# Substitutions in a minibinder against a pentapeptide repeat-containing protein

The target is a pentapeptide repeat-containing protein: MPRAGGRTRPPARGVVAARPGPAPPGRCRTAAGSRPVSYRCRTVDAVADPIEDETFEDDDWYGEEIVDRAYARCRFLRVDLSEAFSRNATFTDCTFGNVRFNASRHVDSAFLRCTFNRCNLFEAEFTGCKLTGGTFTDCDLRPLRVTGGDWSFVSLVRADLRGVTIREARMREVDLSQANCAEATLSGVDLSGATLDGAVLTGCDLRGSDLTALDPTTTAVRGARIDADQAVVIAQAIGFTIG

The starting minibinder is: MTLREAVDLFLEHLDDLASAKNMKAIFKRLAKKYLSEEAAEKFIKEIDKIDDNSDDLEKFEKILEAMLKEDEKQ

Co-folded model of the target and the binder:
Amino acid sequence: MPRAGGRTRPPARGVVAARPGPAPPGRCRTAAGSRPVSYRCRTVDAVADPIEDETFEDDDWYGEEIVDRAYARCRFLRVDLSEAFSRNATFTDCTFGNVRFNASRHVDSAFLRCTFNRCNLFEAEFTGCKLTGGTFTDCDLRPLRVTGGDWSFVSLVRADLRGVTIREARMREVDLSQANCAEATLSGVDLSGATLDGAVLTGCDLRGSDLTALDPTTTAVRGARIDADQAVVIAQAIGFTIG
Amino acid sequence: MTLREAVDLFLEHLDDLASAKNMKAIFKRLAKKYLSEEAAEKFIKEIDKIDDNSDDLEKFEKILEAMLKEDEKQ
Repeated sequence: MPRAGGRTRPPARGVVAARPGPAPPGRCRTAAGSRPVSYRCRTVDAVADPIEDETFEDDDWYGEEIVDRAYARCRFLRVDLSEAFSRNATFTDCTFGNVRFNASRHVDSAFLRCTFNRCNLFEAEFTGCKLTGGTFTDCDLRPLRVTGGDWSFVSLVRADLRGVTIREARMREVDLSQANCAEATLSGVDLSGATLDGAVLTGCDLRGSDLTALDPTTTAVRGARIDADQAVVIAQAIGFTIG
Repeated sequence: MTLREAVDLFLEHLDDLASAKNMKAIFKRLAKKYLSEEAAEKFIKEIDKIDDNSDDLEKFEKILEAMLKEDEKQ
């Protein structure tokens, strides 16, 4: 039984009759002689038949359930993914331009080396997701909720992250330069190697996070909340020797 | 964090990060962050010569090794 059954969910309302049905899910799985190279993917077997090199433009994927599906090198342009749900979905080397992720939920999905340009992630939730190597540019990210997962090597340069909630995520070598994280929750987050130059962490709840990359001389920290053991790290960052 | 530690973190995620375009972006950030301004400019020029569609992973490995050697001079 193929687990990545539904690929493209065509908007039910293709304006012209010629566009409505590229997405009978069974057809994307009937390529008997064209087995994808899913055995070379590092994911288990959820991506046996990826959809590759497609462009989805102006499609209505509102409320779509993307379960066990894989997309490689696809472009999503002005696609509405509002209220969509993904589980064990994999997007590799995909570009999302002007995509609406409003109130979408993603569980154990991967967005590897993906680019998000001018996307709306209002009330989006990511649980246990990998966004490794991703880049966010000019996106609406408030409010965003992230729990667990791996956002390492993600670029969030100049992102507006005020009041967002990120918990228990790995964000190693993340680029948060000039990002506004005022009043955000970054709790239990591995920020080792993060770039925080010019970032604003005013009022941010940082408890439980790895703050070894935080330089208080280049990052606004007024009112940020930390634990006592993190205070030792900060004191060392500004030049104290503890002992 | 040291450049060696950052490279180790990159290698832990290699399967998720290894495309020429993505590695060029990451390596340029590492150079800017961990090397002197003069050294970083040198490596960035070298990295920019690599085709975004290259599958020559050995070239990227040699660049990382050269960056690590440069960092050890400090």

Every binding outcome is a prediction drawn from a modeled structure, and neither is measured.

1. Changing N to V at position 22 gives a predicted gain over the starting binder. Both side chains rest against target R113 from helix 2, and the compact, nonpolar valine may better suit the arginine's hydrocarbon stem. Binder R29 also gains a salt bridge and a hydrogen bond with target E173. This mutant becomes the best design so far.

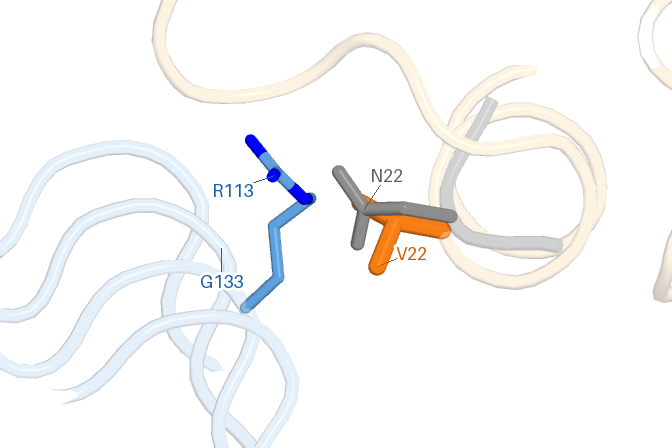
N to V at position 22, with the old side chain gray, the new one orange, and target R113 and G133 blue. The close-ups each come from a single predicted structure, whose polar contacts are dashed; the text counts only contacts that most of the models share.

2. With K to P at position 21 and S to E at position 54, computed binding goes up. Neither site, in helix 2 and a loop respectively, has a steady target contact before or after, so contacts do not explain the gain. Both substitutions are kept.

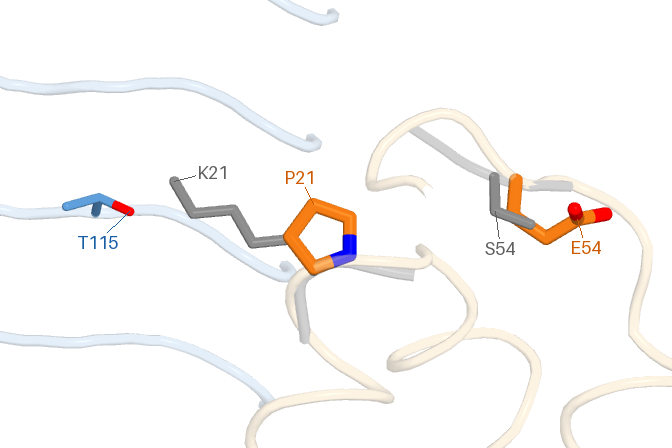
K to P at position 21 and S to E at position 54, with target T115.

3. The substitution L to F at position 17 brings a large predicted loss. From helix 1, leucine lies against target T132 and F153, whereas the mutant cannot be placed reliably on the target. The rigid ring may be too bulky for this space, and leucine stays.

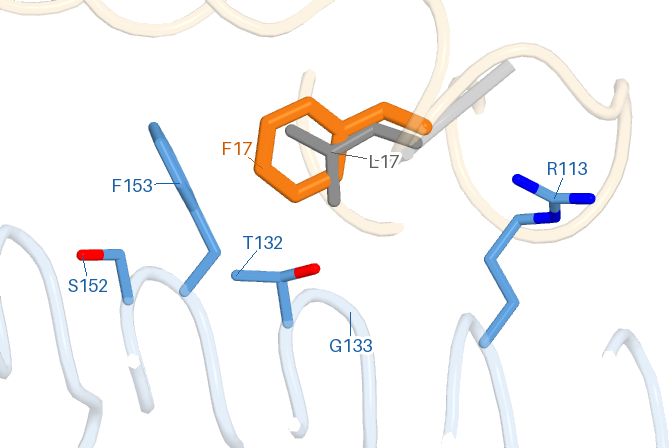
L to F at position 17, with target T132, S152 and F153.

4. The mutant with R to K at position 29 and E to L at position 61 is a better predicted binder. In helix 2, R29 reaches target E173, D175 and T195, while lysine makes a salt bridge with D175, perhaps a better placed charge pair. Position 61 in helix 4 has no lasting target contact either way. Both are carried forward, though their contributions cannot be separated.

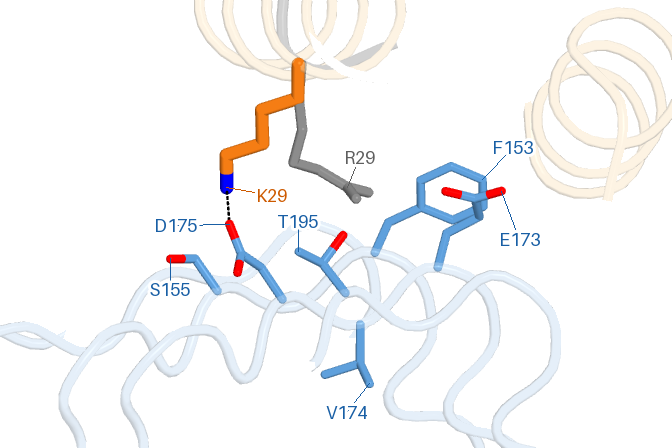
R to K at position 29, with target E173, D175 and T195.

5. Predicted binding is weaker with A to N at position 6. This helix 1 alanine only grazes target E173, whereas asparagine settles against it, as does binder L9. The amide may lose contact with water without a hydrogen bond in return. Alanine is retained.

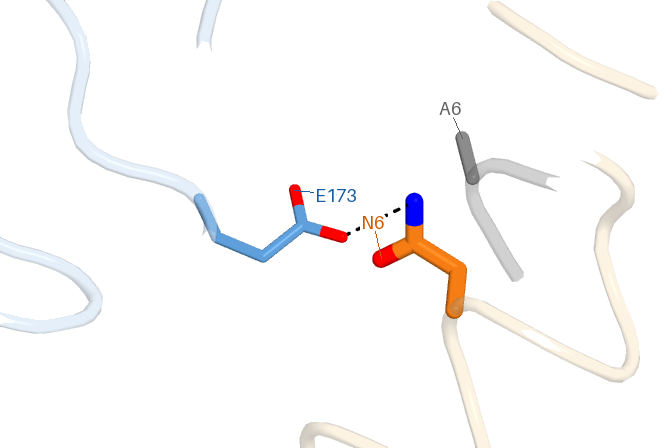
A to N at position 6, with target E173.

6. After I to G at position 26, computed binding goes down sharply. Glycine gives up the isoleucine's contact with target F153 and may also loosen helix 2. A new contact between binder S19 and target R113 apparently cannot compensate, and the mutant is dropped.

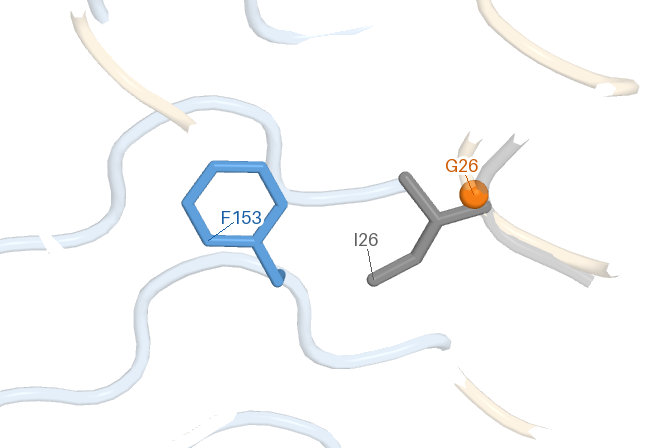
I to G at position 26, with target F153.

7. Combining I to W at position 26 with K to Y at position 33 makes a poorer predicted binder. Tryptophan still meets target F153 and reaches E173, but tyrosine loses the lysine's hydrogen bond to the target G193 backbone. Binder K29 gains contacts with target D175 and T195, while binder H13 loses those with T132, D150 and S152. Either helix 2 substitution could be responsible, and neither is kept.

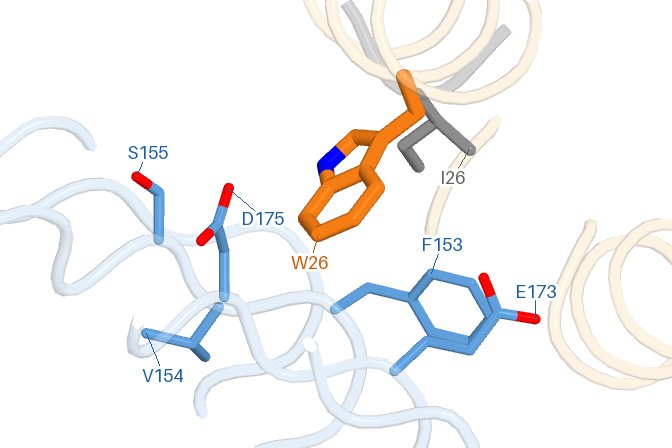
I to W at position 26, with target F153, E173 and D175.

8. With F to K at position 10 and S to P at position 19, predicted binding is much weaker. Beforehand, F10 in helix 1 leans on target F153, and the binder's loop residue S19 brushes target D93 and R113. The mutant has no dependable bound model. A charge beside the aromatic ring, a stiffened loop or both may be the cause, and the pair is discarded.

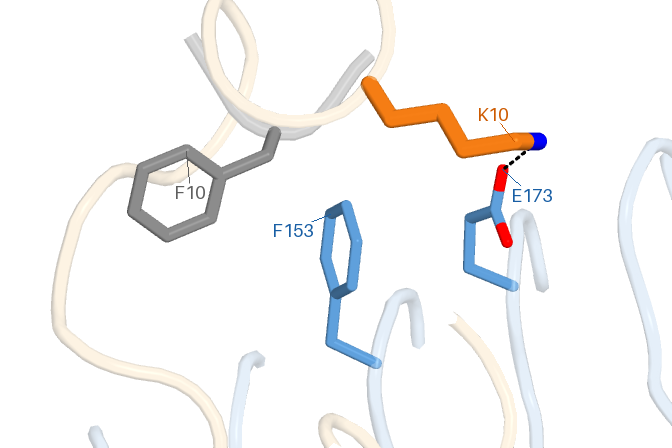
F to K at position 10, with target F153 and E173.

9. Pairing M to S at position 1 with F to M at position 10 produces a predicted loss. The binder's terminal methionine covers target S192 and G193, while the shorter serine only skims G193 and E173. Binder M10 still touches target F153, but the whole binder shifts. Despite new contacts from its L9 and D15, its E12 loses a salt bridge to target R172 and its H13 slips off S152 and F153. The original side chains may hold helix 1 in place, and both stay.

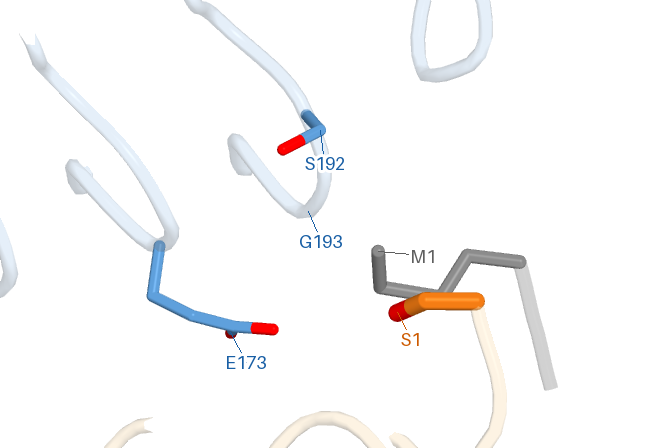
M to S at position 1, with target E173, S192 and G193.

10. The mutant carrying F to Y at position 10 and L to V at position 17 is a far poorer predicted binder. Both original residues contact target F153, with leucine also meeting T132, and no trustworthy placement emerges for the mutant. An added hydroxyl or a shorter side chain could disturb this nonpolar cluster. Neither is adopted.

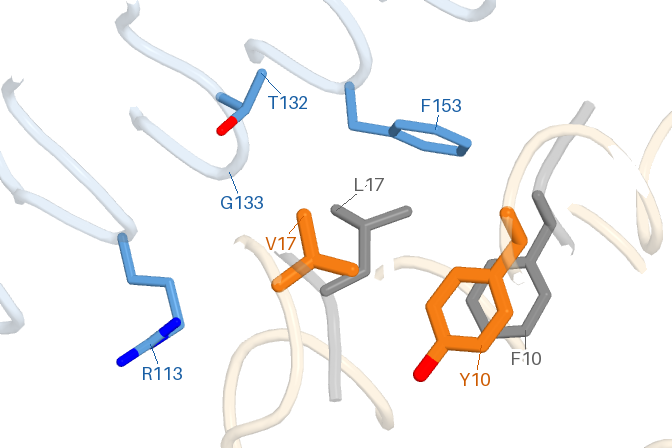
F to Y at position 10 and L to V at position 17, with target T132 and F153.

11. Predicted binding is stronger with D to A at position 71. Neither residue holds a target contact, so the interface offers no explanation. Alanine favors helices more than aspartate does and may steady helix 4. It joins the best design so far.

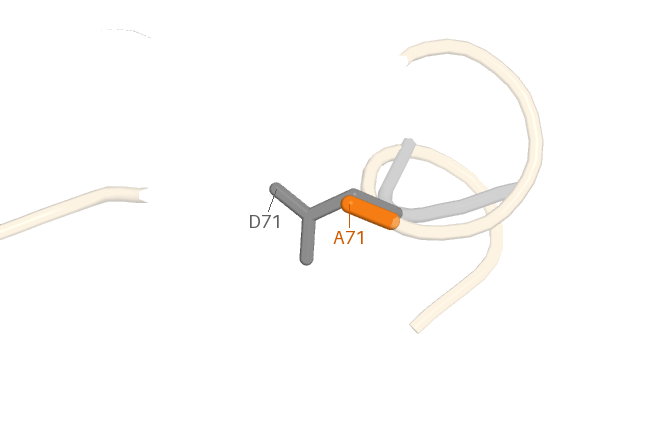
D to A at position 71, with no target residue near enough to draw.

12. Together, F to L at position 10 and K to Y at position 33 cause a large predicted loss. Leucine maintains contact with target F153. Tyrosine merely grazes target T195 and D197, giving up the lysine's salt bridge to E173 and hydrogen bonds to T195 and the G193 backbone. Binder K29 also trades its salt bridge with target D175 for a hydrogen bond to T195. Lost charge pairing is a plausible cause, though leucine may contribute, and both are set aside.

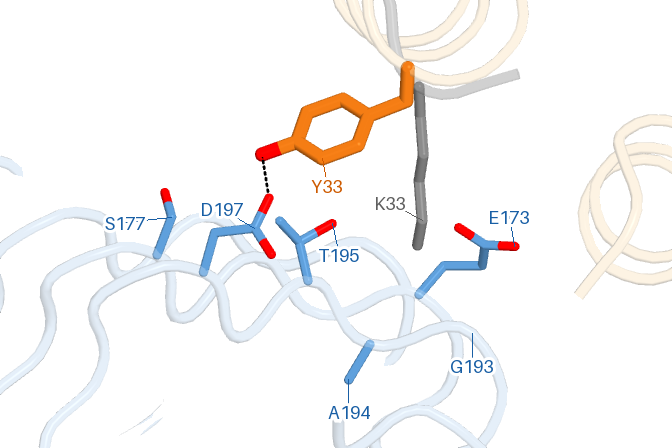
K to Y at position 33, with target E173, G193, T195 and D197.

13. Changing S to N at position 19 leaves computed binding about the same. Where serine only brushes target D93 and R113, asparagine hydrogen bonds to the first and rests on the second. The new bond may simply replace one to water. Serine remains.

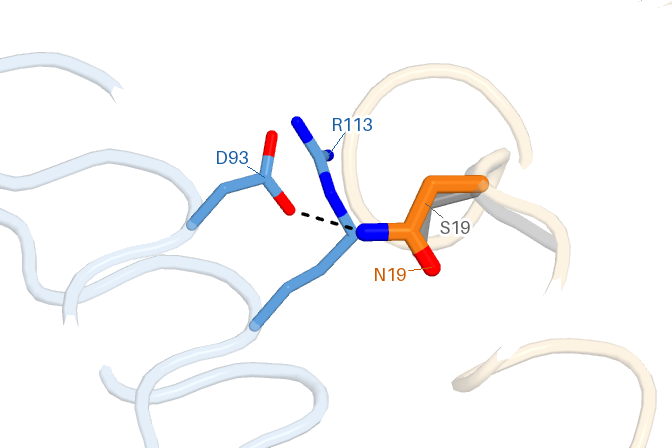
S to N at position 19, with target D93 and R113.

14. With V to H at position 22, computed binding goes down steeply. Both residues lie against target R113, so the contacts do not account for the difference. A larger, polar ring may fit poorly beside the arginine, and valine is retained.

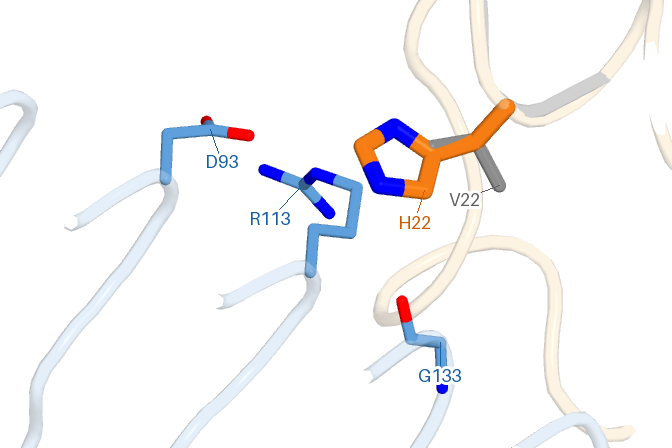
V to H at position 22, with target D93 and R113 and the old binder laid onto the new pose.

15. The substitution V to I at position 22 makes a poorer predicted binder. Contact with target R113 persists. Since isoleucine is also nonpolar and branched but has an extra carbon, the result suggests limited room. The best design so far is unchanged.

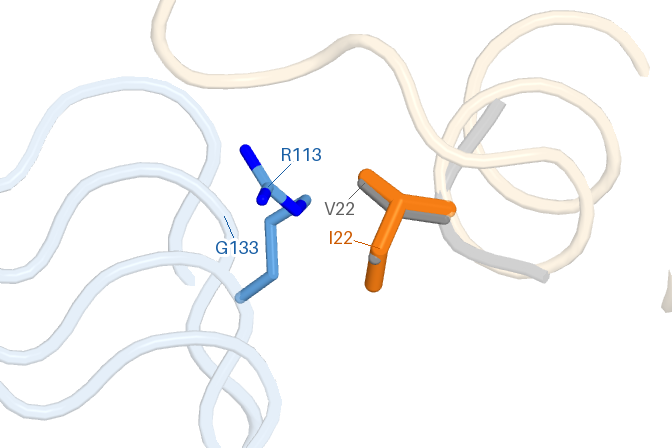
V to I at position 22, with target R113 and G133.

16. Predicted binding is much weaker when V to I at position 22 accompanies L to A at position 64. Isoleucine again meets target R113, and position 64 in helix 4 has no steady target contact. Binder M1 and H13 gain packing against target E173 and D150 respectively, but binder F10 leaves target F153. The loss exceeds that from isoleucine alone, suggesting that L64 supports the binder's fold. Neither substitution is kept.

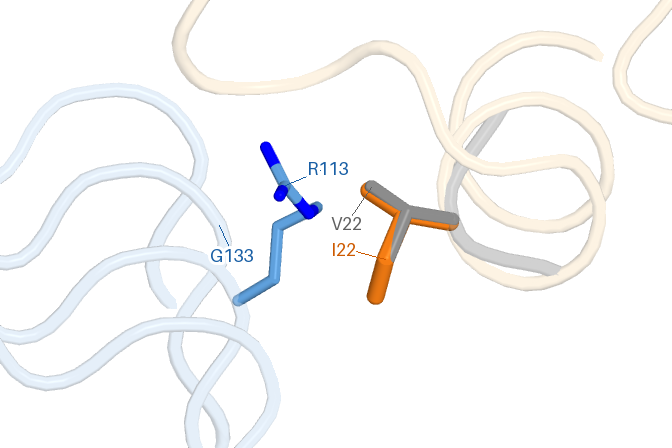
V to I at position 22, with target R113 and G133 and the old binder superimposed on the new pose.

17. Combining S to N at position 19 with V to I at position 22 gives a predicted loss. Asparagine again adds a hydrogen bond to target D93, and both new residues touch target R113. This agrees with the single mutants, in which asparagine is neutral and isoleucine unfavorable, and the pair is dropped.

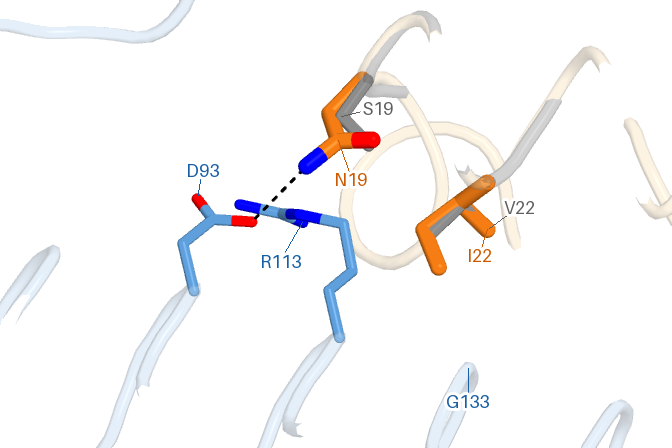
S to N at position 19 and V to I at position 22, with target D93 and R113 and the old binder overlaid on the new pose.

The best design overall is mutant 11, a far better predicted binder than the start. It carries P21, V22, K29, E54, L61 and A71, and its interface is modeled with confidence.

Its sequence is: MTLREAVDLFLEHLDDLASAPVMKAIFKKLAKKYLSEEAAEKFIKEIDKIDDNEDDLEKFLKILEAMLKEAEKQ

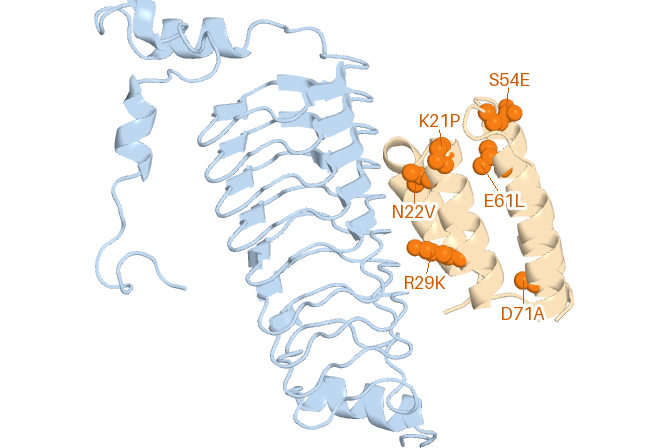
The final complex, with the target pale blue, the binder pale orange and the side chains that differ from the start as orange spheres.

Against this target, the predictions favor nonpolar side chains around target F153, supplied by binder L9, F10, L17 and I26, and a compact valine at position 22 against target R113. They favor lysines at positions 29 and 33, paired with the acidic target residues D175 and E173. The modeled interface also retains binder M1 on target S192 and G193, along with polar contacts never tested by substitution: salt bridges from binder E12 and D16 to target R172 and K130, and hydrogen bonds from binder H13 and Y34 to target D150 and E173.

The predictions disfavor asparagine at position 6, phenylalanine at 17, side chains larger than valine at 22, glycine at 26 and probably alanine at 64. Every mutant replacing binder F10 or K33 also loses predicted binding, although each carries a second substitution. An added contact alone does not ensure a predicted gain, and positions away from the interface can matter too.